Interviewer: The target is a DUF982 domain-containing protein from Rhizobium.

Target sequence: MKWHRSGEFSPLMLVVNGPEKYKLVATLWEAANMLTACWPIDDGEEYLTAIRACRDALHGDVSAEDAREALIRAADEAGIPVITVVH

Starting minibinder: MSLKERLRLAFEVMLDIIIHEAKKSGRPEQADIYFRSYLEYVLKEFERDGFSEEFIAAAKEVAEELIEEYRREQQ

The predicted pose of the binder on its target:
């Protein structure tokens, strides 16, 4: 699907599944999809908070960057390495 | 939260995003088709990653309940 350009934020690189799997995440769609389809856990407090943050950002209640920060905390909770793109 | 409750929360968010994008593209009536296509993708990802048949069945059941609820609201 080609509609995932909404809600852009500063890019993250998540290291998932094996040594050669890197996922660039820079939109609300990509963040929510990682949490839904590609996450190793589904019951963590930060995981659930990140899912809700994506919805809240979609509706304008928080910023896309707030959802990004929530995703970083969920990744830390799940043991997923995060590489932040500075600048 | 139970498994089905956690799956429902995740799929609710994905459906919300799909609805938002369908409206933004001027094709709000396409949201259910887009979500069904997404569901097909996610279920294949779950199979590839080795999730149990029980987990996948629960995911499908929850997602189908959500799309049915959405379709009912549109009538």
């Amino acid at each position: 699907m080609k509609w995932h350009r909404s809600g852009e934020f500063s890019p993250l690189m998540l290291v998932v599944n094996g040594p050669e799997k890197y996922k660039l995440v820079a939109t609300l769609w990509e963040a929510a999809n990682m949490l839904t389809a590609c996450w190793p856990i589904d019951d963590g407090e930060e995981y659930l908070t990140a899912i809700r943050a994506c919805r809240d950002a979609l509706h304008g209640d928080v910023s896309a960057e707030d959802a990004r920060e929530a995703l970083i905390r969920a990744a830390d909770e799940a043991g997923i390495p995060v590489i932040t793109v500075v600048h | 939260m139970s498994l089905k409750e956690r799956l429902r929360l995740a799929f609710e968010v994905m459906l919300d995003i799909i609805i938002h994008e369908a409206k933004k593209s001027g094709r709000p009536e396409q949201a259910d088709i887009y979500f069904r296509s997404y569901l097909e993708y996610v279920l294949k990802e779950f199979e590839r990653d080795g999730f149990s048949e029980e987990f996948i069945a629960a995911a499908k059941e929850v997602a189908e309940e959500l799309i049915e609820e959405y379709r009912r609201e549109q009538q």

Designer: The structures and binding effects here, however plausible, are all computed rather than measured.

Interviewer: Take Y34D/S37A, in the binder's second helix. Tyr34 rests against target Trp3, and Ser37 has no steady partner. What happens?

Designer: The variant is predicted to bind better and becomes the working design. Neither new residue holds a target contact, and binder Tyr41 and Phe46 lose theirs, so the contacts don't explain the gain. Alanine may help by stabilizing the helix.

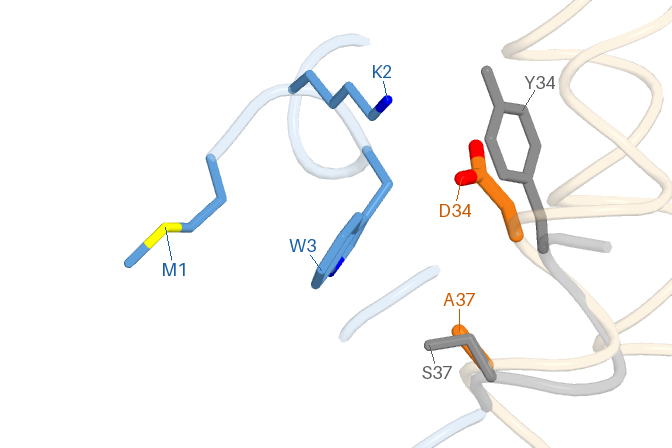
Y34D/S37A near target Trp3, with old side chains gray, new ones orange and target residues blue. In every panel, a dashed line is a polar contact in that particular model; some don't hold up in repeat predictions, and the text doesn't count them.

Interviewer: And L9F/D34V? Leu9, in the first helix, lies against target Ile51 and Arg52, while Asp34 has no partner.

Designer: The calculation strongly disfavors it. Phe9 keeps those neighbors and adds target Leu48, and Val34 reaches target Trp3. Added contact evidently doesn't guarantee a gain, though valine's poor fit in helices might contribute.

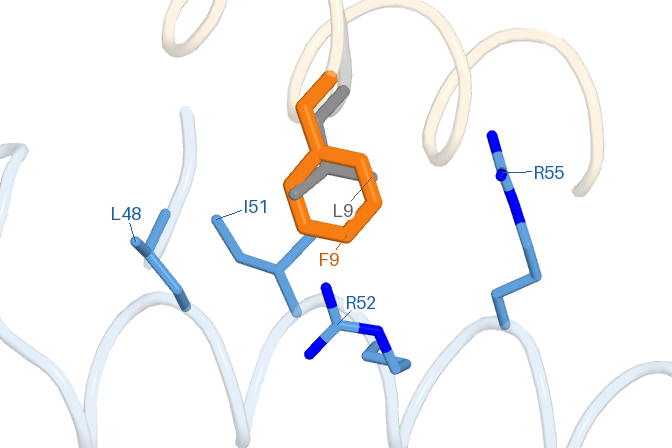
L9F beside target Leu48, Ile51 and Arg52.

Interviewer: What about F11L/V13W/D16M? Phe11 touches target Thr36, Val13 meets target Ile51 and Arg55, and Asp16 forms a salt bridge with that arginine.

Designer: It ranks far lower, and the binder cannot be placed reliably. Tryptophan may be too large for valine's space, and methionine has no charge to pair with Arg55.

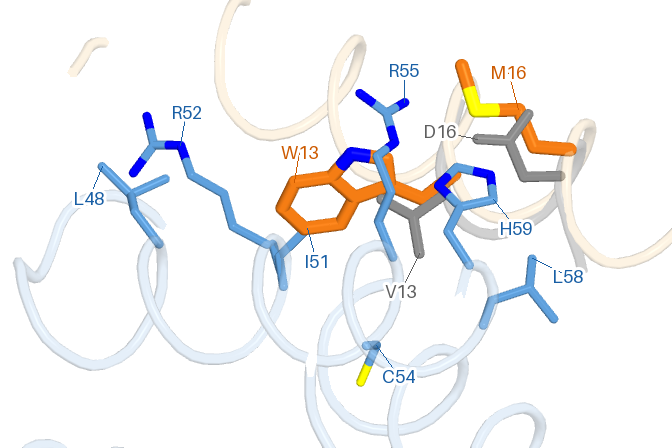
V13W/D16M overlaid on the earlier design's pose, near target Ile51 and Arg55.

Interviewer: How does E12I/D16E/E21M fare? Glu12 and Asp16 both pair with target Arg55, and Glu21 hydrogen-bonds to target Ser6.

Designer: It is predicted to weaken binding sharply, leaving the docking uncertain. Two acids disappear and another lengthens, which may disrupt those polar contacts.

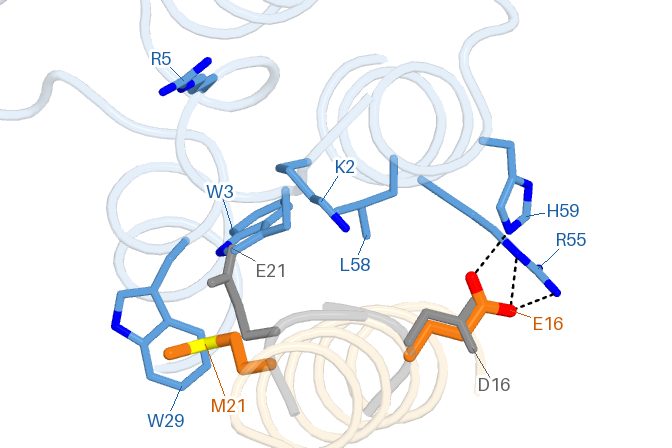
D16E/E21M with target Trp3, Trp29 and Arg55.

Interviewer: Consider L9Y/E12Q/F51R. Leu9 meets target Ile51 and Arg52, Glu12 pairs with target Arg55, and Phe51, in a binder loop, has no steady contact.

Designer: This variant is favored by the calculation and becomes the working design. Tyr9 keeps leucine's neighbors, Gln12 only grazes Arg55, and binder Arg51 hydrogen-bonds to the backbone of target Trp39. Binder Phe46 regains target Ala37, while binder Met1 leaves target Leu48. The new hydrogen bond may anchor the loop, but no swap is tested alone.

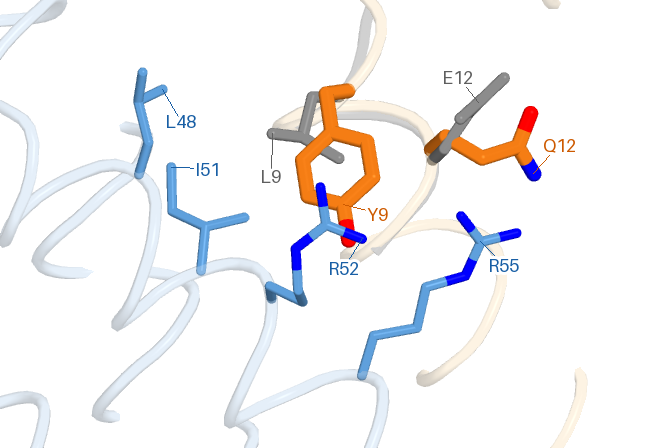
L9Y/E12Q beside target Ile51, Arg52 and Arg55.

Interviewer: And R6H/D16Y/Y38V? Arg6 makes a salt bridge and a backbone hydrogen bond with target Asp42, and touches target Asp43 and Leu48. Asp16 pairs with target Arg55. Tyr38 lies against target Trp29 and hydrogen-bonds to target Asn33.

Designer: Predicted binding is far worse, with no dependable arrangement of the chains. Polar contacts at three separate sites are disturbed together, so any could be responsible.

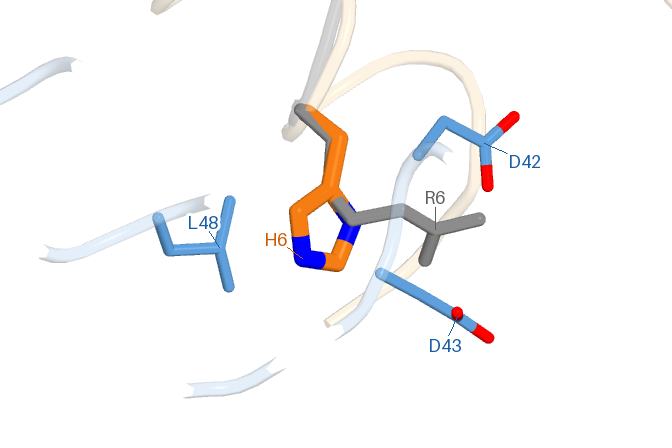
R6H overlaid on the earlier design's pose, near target Asp42, Asp43 and Leu48.

Interviewer: What of V42K/R71K? Val42 sits against target Thr36 and Ala37, and Arg71, in the third helix, has no target partner.

Designer: The pair ranks much lower, and its placement is unclear. Lys42 is the likelier cause, since it brings a long, charged side chain to a small, uncharged patch.

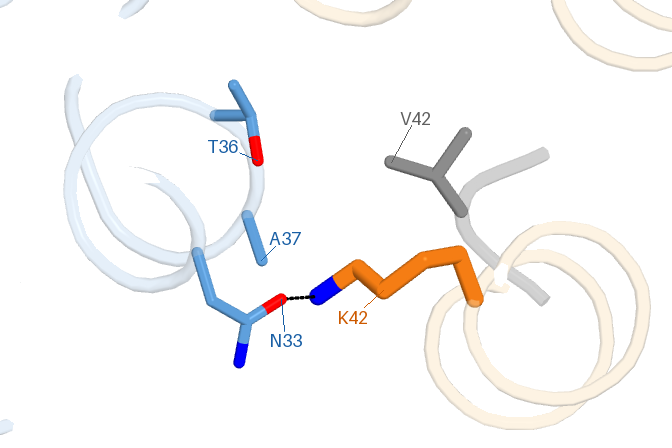
V42K beside target Asn33, Thr36 and Ala37.

Interviewer: How about R6I/I17Y? Arg6 has its bonds to target Asp42, and Ile17 touches target Trp29 and Leu58.

Designer: These swaps are predicted to boost binding, and both enter the working design. Ile6 gives up Asp42 and nestles against target Asp43, Tyr47 and Leu48. Tyr17 keeps isoleucine's neighbors, adds target Leu28, Ala32 and Cys54, and hydrogen-bonds to the Cys54 backbone. Binder Met1, Ile18 and Phe55 also pick up contacts. Plausibly, tyrosine fills a hydrophobic pocket while satisfying its hydroxyl, and isoleucine's packing offsets the lost salt bridge, though their shares can't be separated.

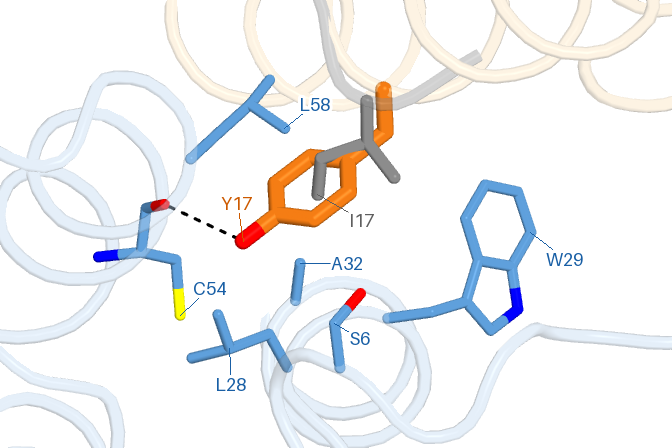
I17Y among target Leu28, Trp29, Ala32, Cys54 and Leu58.

Interviewer: And M1S/E21A? Binder Met1 touches target Leu48, and Glu21 now has no steady partner.

Designer: They are predicted to diminish binding greatly, and the docking becomes doubtful. The contacts explain little, since an earlier variant ranks higher despite losing that Met1 contact.

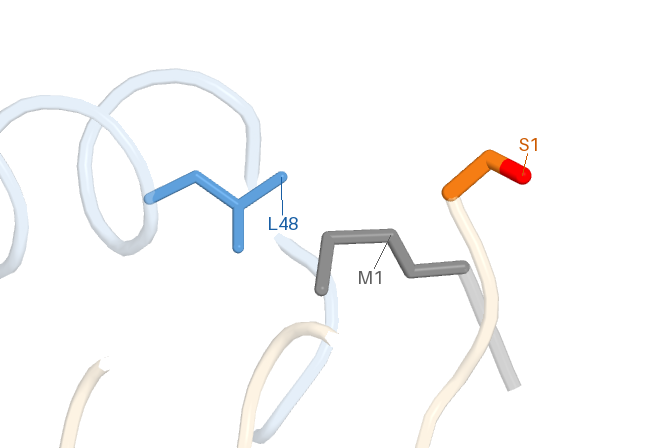
M1S beside target Leu48.

Interviewer: What does I6V/M14F do? Ile6 meets target Asp43, Tyr47 and Leu48, while Met14 lies among target Trp29, Ala32, Asn33 and Thr36.

Designer: It is heavily disfavored by the calculation, with no trustworthy complex. A rigid ring may not fit where flexible methionine does, and valine has less reach than isoleucine.

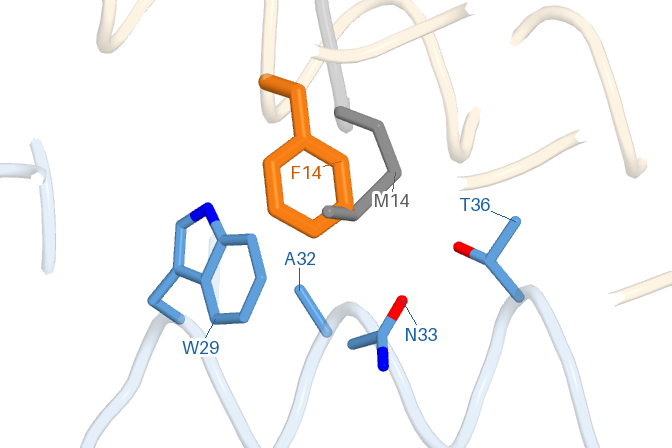
M14F among target Trp29, Ala32, Asn33 and Thr36.

Interviewer: Take Y17I/Y38K. Tyr17 occupies the pocket by target Cys54, and Tyr38 contacts target Trp29 and Asn33.

Designer: The variant is predicted to bind far worse, its position unresolved. Both rings flanking Trp29 are gone. Earlier designs accommodate Ile17, so I suspect Lys38 adds to the cost.

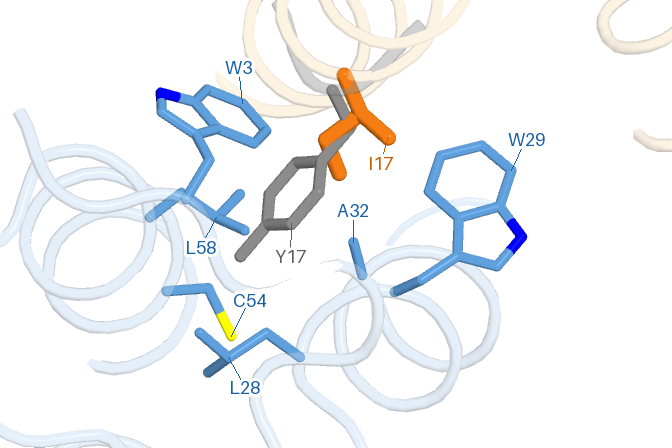
Y17I near target Trp29, Cys54 and Leu58.

Interviewer: And V13D/M14I? Val13 touches target Ile51 and Arg55, and Met14 lies along the target helix bearing Trp29 and Thr36.

Designer: This ranks far lower and yields no reliable binding mode. Despite the nearby arginine, aspartate probably pays for burying its charge against Ile51, and branched isoleucine may fit methionine's slot poorly.

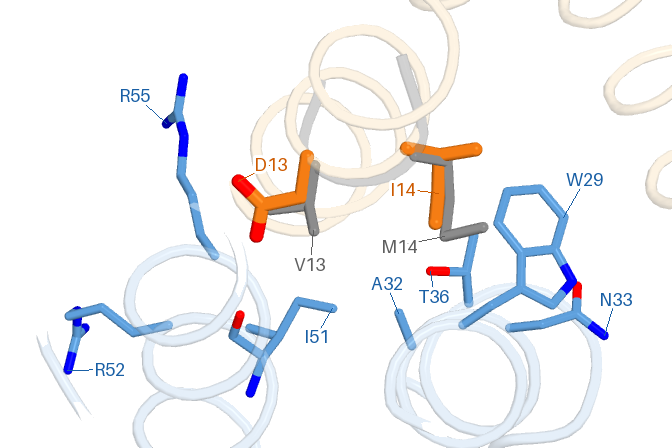
V13D/M14I overlaid on the earlier design's pose, near target Trp29, Thr36, Ile51 and Arg55.

Interviewer: What about I6S/F11I? Ile6 rests by target Asp43, Tyr47 and Leu48, and Phe11 against target Thr36.

Designer: Binding is predicted to weaken substantially. Ser6 only brushes Leu48, Ile11 hardly reaches Thr36, and binder Ile18 loses target Trp29. The smaller side chains likely leave the interface loosely packed.

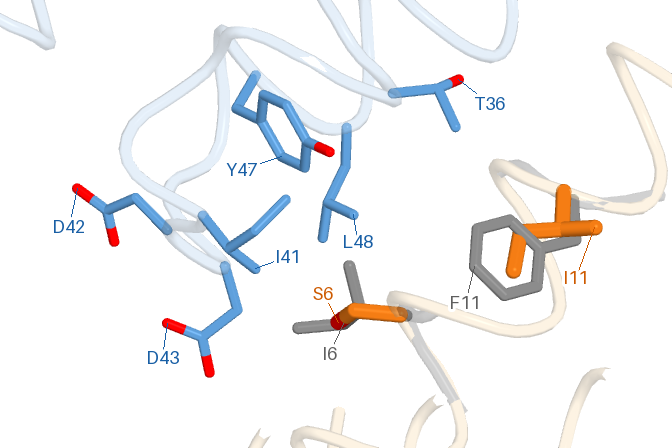
I6S/F11I with target Thr36, Asp43, Tyr47 and Leu48.

Interviewer: Consider D16Y/Y41E. Asp16 pairs with target Arg55, while Tyr41 now hydrogen-bonds to target Asn33 and touches target Ala37.

Designer: The calculation strongly disfavors this variant and cannot settle its placement. Tyrosine can't form the salt bridge, and glutamate lacks a ring to cover Ala37, so either may matter.

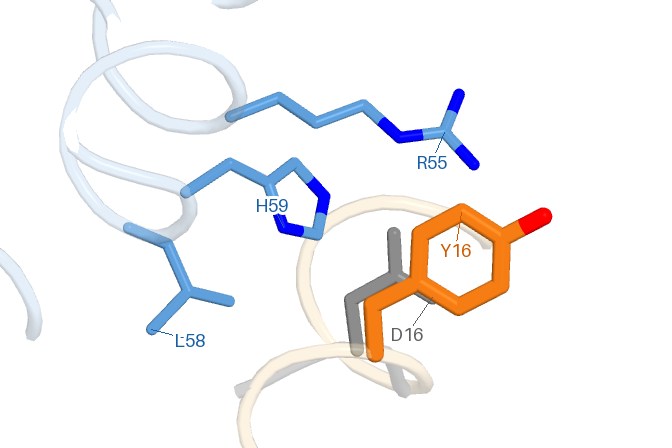
D16Y overlaid on the earlier design's pose, near target Arg55, Leu58 and His59.

Interviewer: And Q12E/D16A? Gln12 skims target Arg55, and Asp16 forms the salt bridge with it.

Designer: It is predicted to bind much worse, with an uncertain pose. Earlier designs tolerate Glu12, which points to losing Asp16. An acid one helical turn away apparently can't substitute.

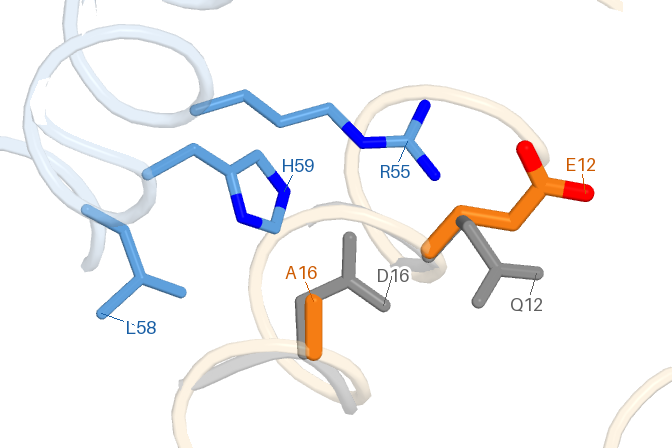
Q12E/D16A overlaid on the earlier design's pose, near target Arg55.

Interviewer: How does H20F/F46S/D49Y fare? His20 touches target Leu58, Phe46 meets target Ala37 and Ile41, and Asp49 lightly contacts target Asn17 and Ala37.

Designer: It ranks far lower, without a credible docking. Serine would remove Phe46's hydrophobic cover, though either new ring could also be at fault.

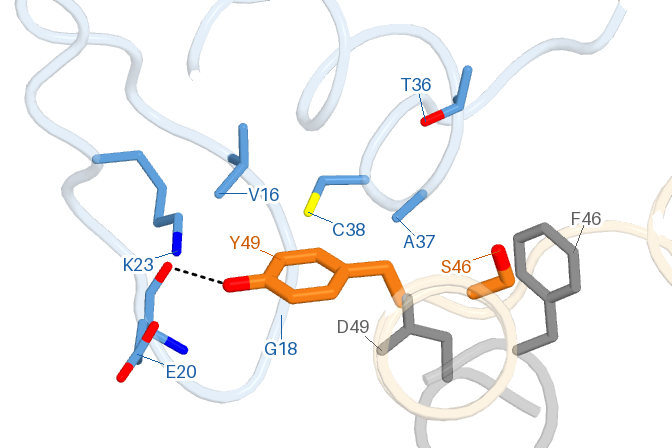
F46S/D49Y near target Thr36, Ala37 and Cys38.

Interviewer: Which design is best overall?

Designer: The one combining Y34D/S37A, L9Y/E12Q/F51R and R6I/I17Y. It is predicted to bind far better than the start, with a confidently modelled interface.

Its sequence is: MSLKEILRYAFQVMLDYIIHEAKKSGRPEQADIDFRAYLEYVLKEFERDGRSEEFIAAAKEVAEELIEEYRREQQ

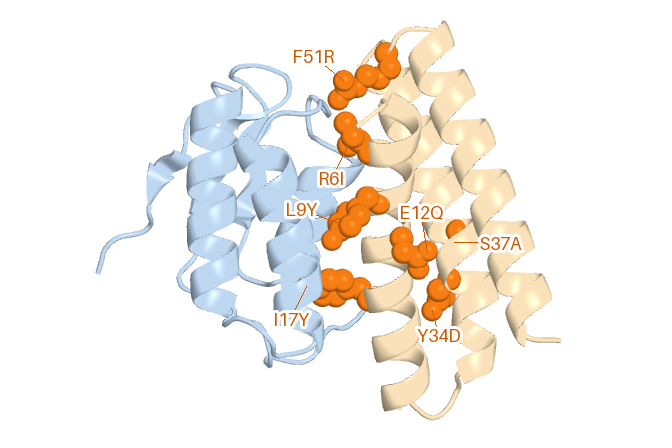
The final complex, with the target pale blue, the binder pale orange and side chains changed from the start as orange spheres.

Interviewer: What does this target want from a binder?

Designer: The predictions favor a largely hydrophobic first helix laid against the target's helices. That means isoleucine at binder position 6 by target Tyr47 and Leu48, compact valine at 13 by target Ile51, flexible methionine at 14, and tyrosine at 17 reaching the target's Cys54 backbone. Binder Tyr9 and Phe11 add aromatic cover, and Asp16 supplies the charge for target Arg55.

Beyond that helix, they favor binder Tyr38 and Tyr41 hydrogen-bonding to target Asn33, nonpolar Val42 and Phe46 over target Ala37, and binder Arg51 reaching the target's Trp39 backbone.

They disfavor variants that put charge at binder positions 13, 38, 41 or 42, larger rings at 13 or 14, or small side chains at 6 or 46, and those that replace Asp16. Since every swap comes with others, each preference remains an inference.